# Refining a helical minibinder against a bacterial response regulator

The target is a two-component response regulator from Gammaproteobacteria, or possibly a single domain of one. Such proteins relay signals from sensor kinases.

Target sequence: MRSKLLIVEGNQDIAGILADYFEVQGAEVDFATNGELGFKLALESNFDAIILDLMLPKMDGLSVAKELRKQGCTTPILMLTALDDKQDLLNGFESGADDYLAKPFDLDVLNARISALIKRQQGRRSLRHIKIRQPRVKHG

The site centres on a strand running from E28 to A32 and the loop that follows at T33 and N34. A neighbouring helix contributes the hydrophobic L37 and L41 and the acidic E44, while Q12, E23 and K58 extend the surface. The binder has 63 residues and meets this site with two helices.

Starting binder sequence: MTIEELLKEIGEIIQDAIIEVSKAKKETDDSEDKKRLKEMNKELQGMLKAVNEMEEEVREANQ

Predicted complex (target, then binder):
Amino acid sequence: MRSKLLIVEGNQDIAGILADYFEVQGAEVDFATNGELGFKLALESNFDAIILDLMLPKMDGLSVAKELRKQGCTTPILMLTALDDKQDLLNGFESGADDYLAKPFDLDVLNARISALIKRQQGRRSLRHIKIRQPRVKHG
Amino acid sequence: MTIEELLKEIGEIIQDAIIEVSKAKKETDDSEDKKRLKEMNKELQGMLKAVNEMEEEVREANQ
């Protein structure tokens, strides 16, 4: 099953690099060039994870994460941050983001972090909700 | 209607279009159609960025 990722990043060149990387990995990727669009897309579709830049036009990344949590969205969020780590870290824990990665970053590290978040979320949703095929014997 | 308000409305229309293209891309199985929808999404995102930048420039000029 293909992972579905949302990338919220105002720099279209960076968004393109990320989309290409994850698509080569087999993911289905949507992207948004601002926080307001990212918020709307995250509510309109079920994504397995969101890669969310902190510095966004229209609606910053902290606000996006906070508003998504207010709406009951539990989708894992990895925040891409600038190097001003301490304030971003403290604000991030209050925003509802699940992990952080500073720019510049290694794509393989990003992928490993995203994969870990998806696995952790699958555990939170309880494996008992996974549809299990129940064998049925039909006489036909 | 101010030019700032108009640019905001145009941005909203473009965002709605992007959402619909995303939905269509998700439901399309044909690889050529997926490719076309990806290209359309890319173009719409570029237009949205341009509109949002114009809106910000107008807003700053009005301060």

Each round makes one or more substitutions in the incumbent, the best design so far. All structures and outcomes here come from calculation, and none has been checked in the laboratory.

## Round 1: L48Q

Binder L48, on helix 2, only grazes target N34 and L37. With glutamine in its place, the design is predicted to bind far worse, and no reliable bound structure emerges. Despite its light contact, leucine may supply hydrophobic surface that the interface or the binder's own fold needs.

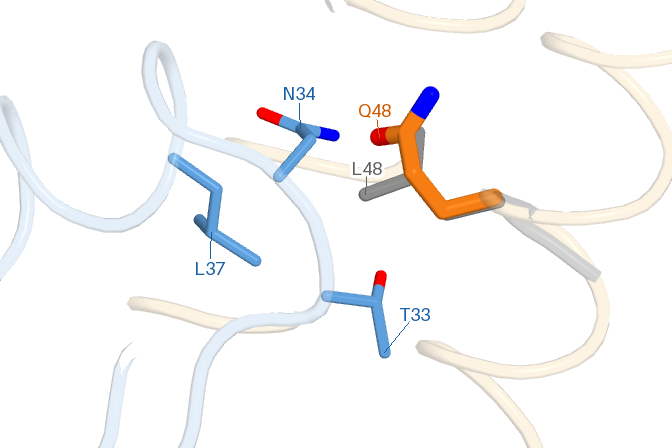
L48Q is overlaid on the earlier pose near target T33, N34 and L37, with the old side chain gray, the new one orange and target residues blue. These views use one predicted model apiece and draw its polar contacts as dashes; the description keeps to bonds found in a majority of the models.

## Round 2: K26R and E55R

K26 on binder helix 1 brushes target E28, while E55 on helix 2 forms a salt bridge with target K58. Changing both to arginine is predicted to impair binding and leaves the binder's placement uncertain. Repulsion between R55 and the target lysine is plausible, but the effects of the substitutions cannot be separated.

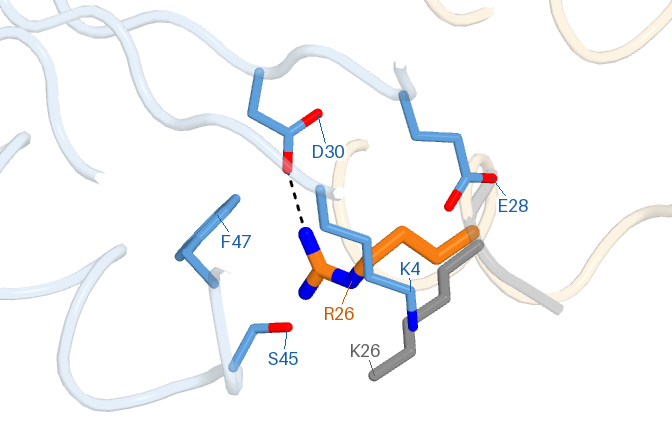
K26R is shown with target K4, E28, D30, S45 and F47.

## Round 3: Q45L

Binder Q45, on helix 2, lies against target F31 and T33 and hydrogen-bonds to their backbone, with a further bond to T33. Leucine here is strongly disfavored by the calculation, which settles on no convincing complex. A hydrocarbon side chain cannot make these bonds and would probably cover polar groups without satisfying them.

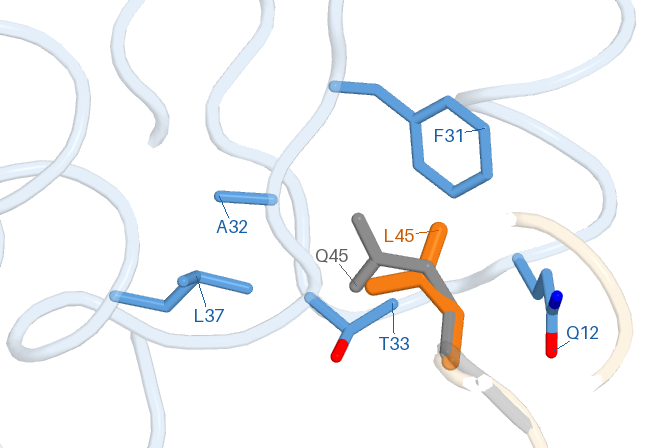
Q45L is placed on the earlier pose beside target F31, A32 and T33.

## Round 4: Q15M and Q45M

Methionine replaces both Q15, which rests on target L37 from helix 1, and Q45, the partner of target F31 and T33. Computed binding goes down, and the docking is poorly defined. Lost hydrogen bonds at position 45 would fit the previous round, though Q15M may contribute.

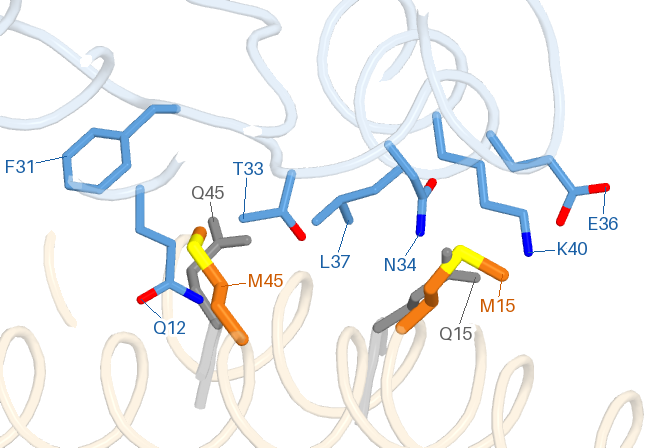
Q45M and Q15M appear with target residues including F31, T33 and L37.

## Round 5: Q15H

Binder Q15, in contact with target L37, now changes alone to histidine. The substitution is predicted to be very harmful. There is no trustworthy geometry to explain why, although a rigid ring may fit less easily than flexible glutamine.

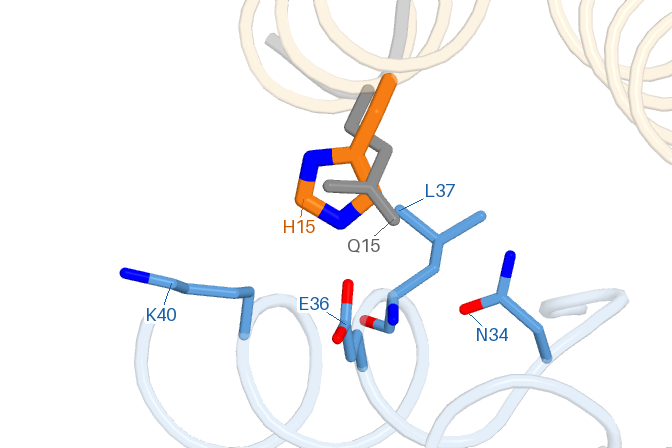
Q15H is shown near target N34, E36, L37 and K40.

## Round 6: K25I

From helix 1, binder K25 hydrogen-bonds to the backbone of target V29 and pairs with the charge of target D30. Isoleucine is predicted to impair binding severely, leaving the complex unresolved. The likely reason is that a short, branched hydrocarbon has neither the reach nor the charged tip to engage the strand.

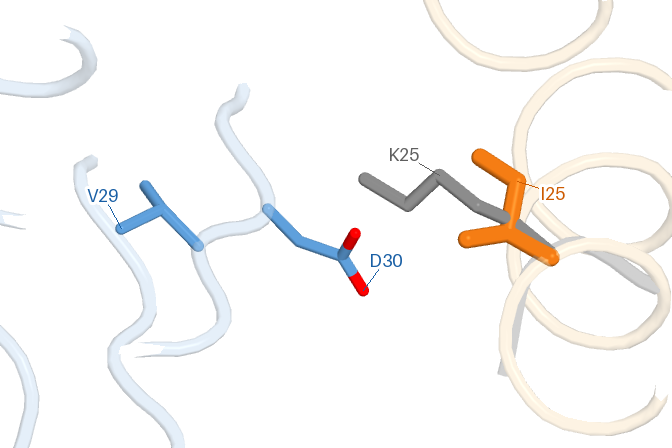
K25I is superimposed on the earlier pose next to target V29 and D30.

## Round 7: K25Q and Q45S

Glutamine replaces K25, which engages target V29 and D30, and serine replaces Q45, which engages target F31 and T33. Computed binding falls sharply, with no dependable arrangement of the chains. Polarity alone seems insufficient: glutamine lacks lysine's charge and serine may be too short, though either change could dominate.

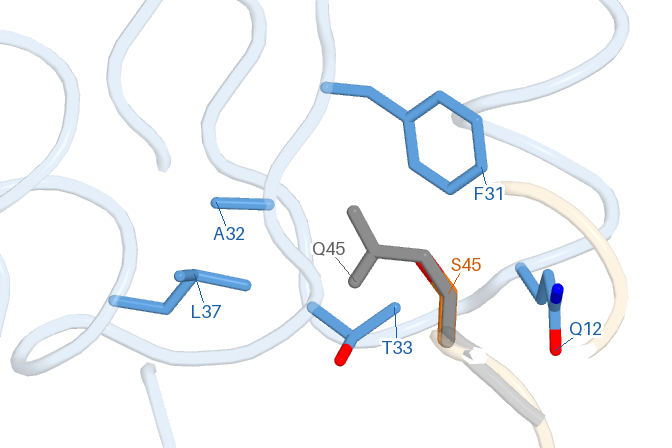
Q45S is laid onto the earlier pose by target F31, A32 and T33.

## Round 8: I19M and Q45L

Binder I19, on helix 1 against target L41 and E44, becomes methionine, while Q45, at target F31 and T33, again becomes leucine. The pair is predicted to bind far worse and cannot be placed reliably. Q45L did comparable damage alone, so little can be learned about I19M.

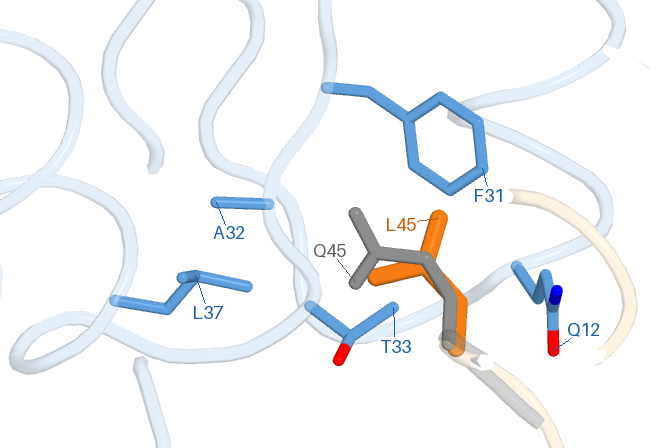
Q45L from this pair is overlaid on the earlier pose among target Q12, F31, A32, T33 and L37.

## Round 9: K23V and K49E

Valine replaces K23, which forms a salt bridge from helix 1 to target E44, and glutamate replaces K49, which skims target G10 from helix 2. Together they are predicted to be harmless, with no clear gain. V23 makes no lasting target contact, whereas E49 settles against target T33. A loss and a gain may cancel, or both may be small. The starting design remains the incumbent.

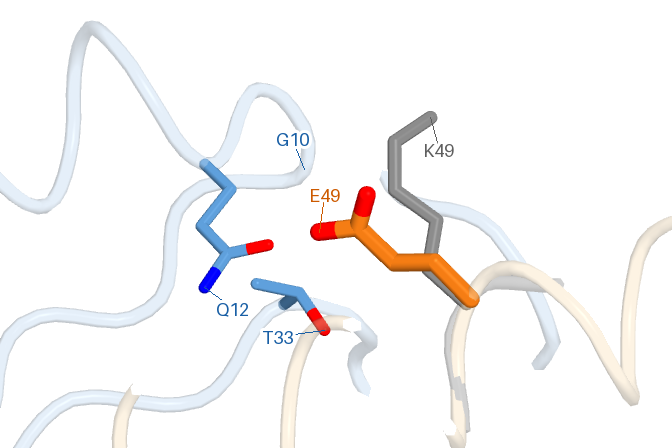
K49E is shown with target G10, Q12 and T33.

## Round 10: Q45N

Binder Q45, bonded to the backbone of target F31 and T33, is shortened by one methylene to asparagine. This is predicted to improve binding, and the variant becomes the incumbent.

N45 keeps the backbone bonds and the packing against target F31. Elsewhere, binder Q15 gains a hydrogen bond to target N34, I19 meets target L37, and L48 meets target T33. The shorter amide plausibly preserves the same chemistry while letting the helices sit closer.

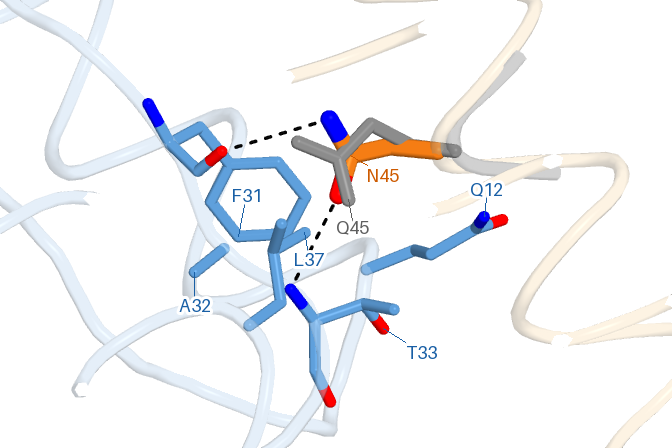
Q45N appears beside target Q12, F31, A32, T33 and L37.

## Round 11: K42W

Binder K42, on helix 2, has no persistent target contact in the incumbent, although its backbone bonds to target Q12 in the starting design. With tryptophan here, computed binding goes up greatly, and K42W is carried forward with Q45N.

W42 makes the backbone bond to target Q12 and spreads over target Q12, A15, G16 and F31. Alanine and glycine leave room on a helix surface, and the broad indole probably fills that space beside the phenylalanine. Binder K26 also gains a bond to the backbone of target E44, while the contacts just acquired by binder Q15 and I19 disappear.

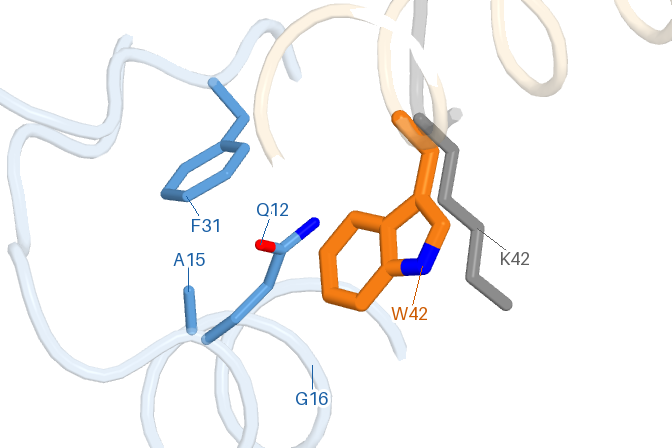
K42W is shown with target Q12, A15, G16 and F31.

## Round 12: N45H

Histidine replaces binder N45, which touches target F31 and T33 and bonds to the backbone of each. The variant is predicted to bind worse. H45 reaches target L37 and keeps the bond to target F31, but loses the bond to T33. Binder W42 also parts from target A15, and L48 from target T33. The ring probably shifts helix 2, at a cost that new contacts from binder I19 and K38 do not repay.

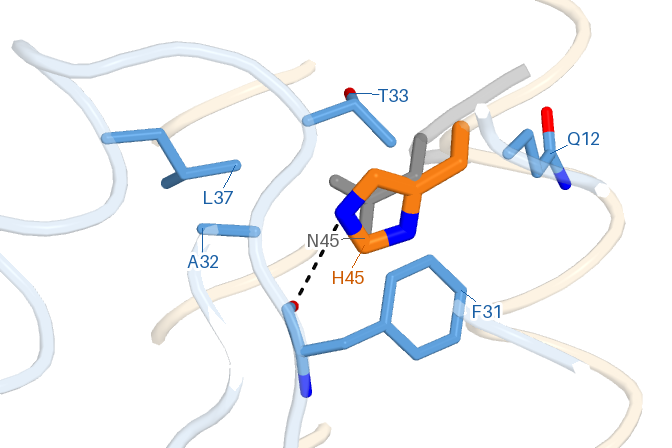
N45H is drawn among target Q12, F31, A32, T33 and L37.

## Round 13: I18H and E55I

Binder I18, on helix 1 against target L37, becomes histidine, and E55, paired with target K58, becomes isoleucine. The calculation strongly disfavors the combination.

H18 hydrogen-bonds to target D30 and the F31 backbone and touches target L37 and L41, but I55 has no stable partner. The salt bridge from binder K25 to target D30 is lost, as is the bond from K26 to target E44. The lost ion pairs may outweigh the new bonds, though neither substitution can be blamed alone.

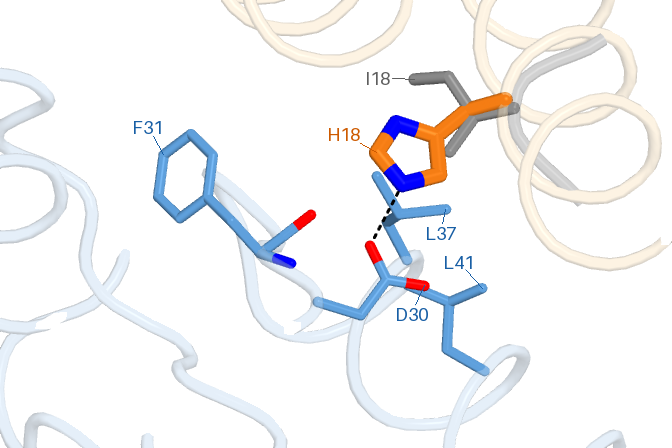
I18H is shown with target D30, F31, L37 and L41.

## Round 14: I19Y

In the incumbent, binder I19 leans on target K40. Tyrosine at this position is predicted to be highly harmful. Y19 instead lies against target E44 and hydrogen-bonds to it. A compact aliphatic group may suit this spot better, but the contacts do not explain so large a drop.

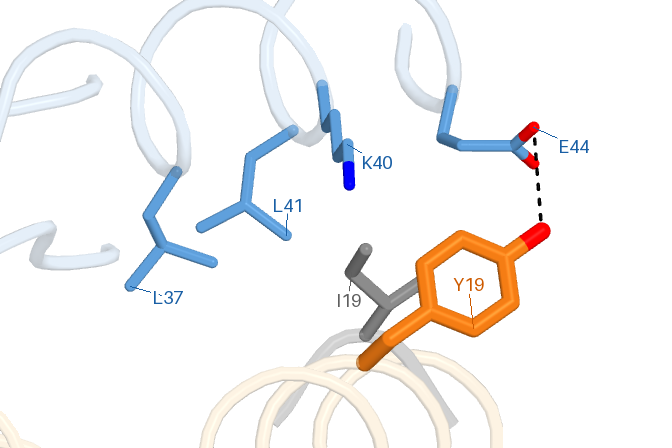
I19Y appears near target L37, K40, L41 and E44.

## Round 15: K49E

Binder K49, which now hydrogen-bonds to the backbone of target G10, changes alone to glutamate. Computed binding drops steeply. E49 makes only glancing contact with target G10, N11, Q12 and T33. Binder K34 and K38 lose contacts with target E28 and E23, respectively, although Q15 gains bonds to target N34 and E36.

Glutamate cannot donate a hydrogen bond as lysine does. That may matter more here than in round 9, where K49 was hardly engaged and K23V accompanied the change.

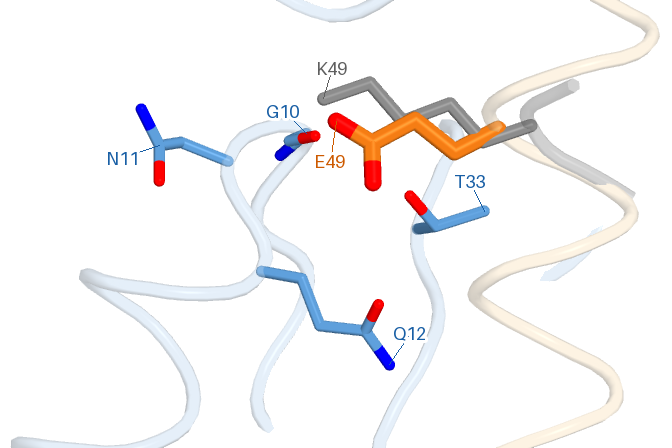
K49E is drawn beside target G10, N11, Q12 and T33.

## Round 16: K26R and N52D

Arginine replaces K26, which bonds to the backbone of target E44, and aspartate replaces N52, which rests on target K58 from helix 2. The pair is predicted to be helpful, and both substitutions enter the incumbent.

R26 forms a salt bridge with target D30 and lies against target S45, hydrogen-bonding to it. D52 stays against target K58 and adds a bond to target N34. Binder Q15 gains bonds to target E36 and K40, and L48 reaches target L37. Each new side chain seems to complement a nearby target charge, but their shares are unknown. K26R also featured in the unfavorable round 2, so its companion substitution or the surrounding design probably matters.

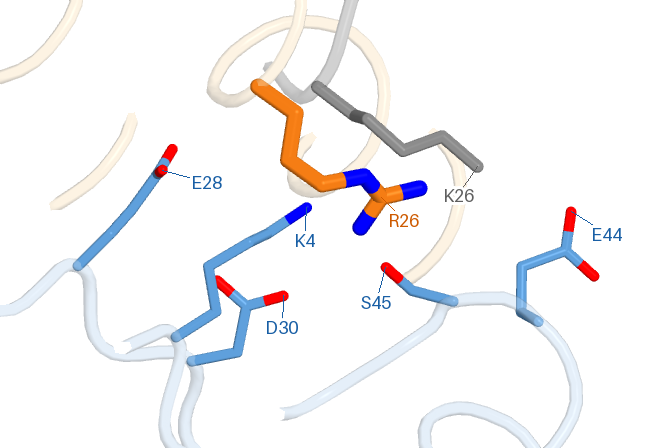
K26R is shown among target K4, E28, D30, E44 and S45.

## Round 17: L48Y

Binder L48, now seated on target T33 and L37, becomes tyrosine. The design is predicted to bind far worse, and the incumbent stands. Y48 contacts target N34 and L37, while binder Q15 loses its hold on target E36 and L37 and leans on target K40. The larger ring probably disturbs the fit, even though binder D52 gains a salt bridge with target K58 and R59 no longer crowds that like charge.

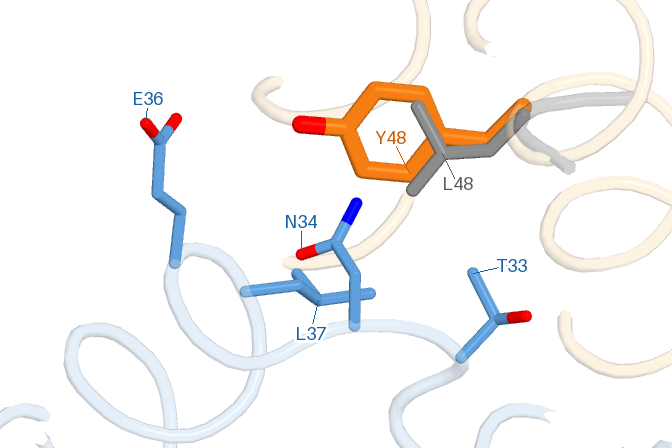
L48Y appears with target T33, N34, E36 and L37.

## The resulting design

The best design comes from round 16 and carries K26R, K42W, Q45N and N52D. It is predicted to bind far better than the starting design, and its interface is modelled with confidence.

Final binder sequence: MTIEELLKEIGEIIQDAIIEVSKAKRETDDSEDKKRLKEMNWELNGMLKAVDEMEEEVREANQ

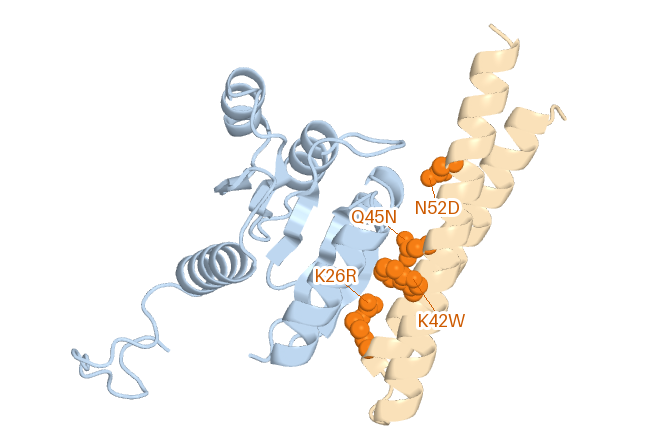
The final complex shows the target in pale blue and the binder in pale orange, with side chains that differ from the start as orange spheres.

## What this target wants from a binder

The predictions favor polar groups that engage the target backbone, flanked by well-fitted hydrophobic side chains. At binder position 45 they prefer an amide, asparagine over glutamine, bonded to target F31 and T33. Tryptophan at 42, covering target Q12, A15, G16 and F31, gives the largest computed gain. Lysine is favored at 25 for target V29 and D30, and at 49 once it reaches target G10.

Along the target helix bearing L37, the calculations prefer glutamine at binder position 15, isoleucine at 19 and leucine at 48. Arginine at 26 and aspartate at 52 are supported only as a pair, and the case for keeping binder I18 and E55 likewise rests on paired changes.

The predictions argue against leucine or histidine at 45, isoleucine at 25, glutamine at 48, charge reversal of an engaged K49, and the rings tried at 15, 19 and 48. Several disfavored variants gain hydrogen bonds or salt bridges, so a new contact is best weighed against those it displaces.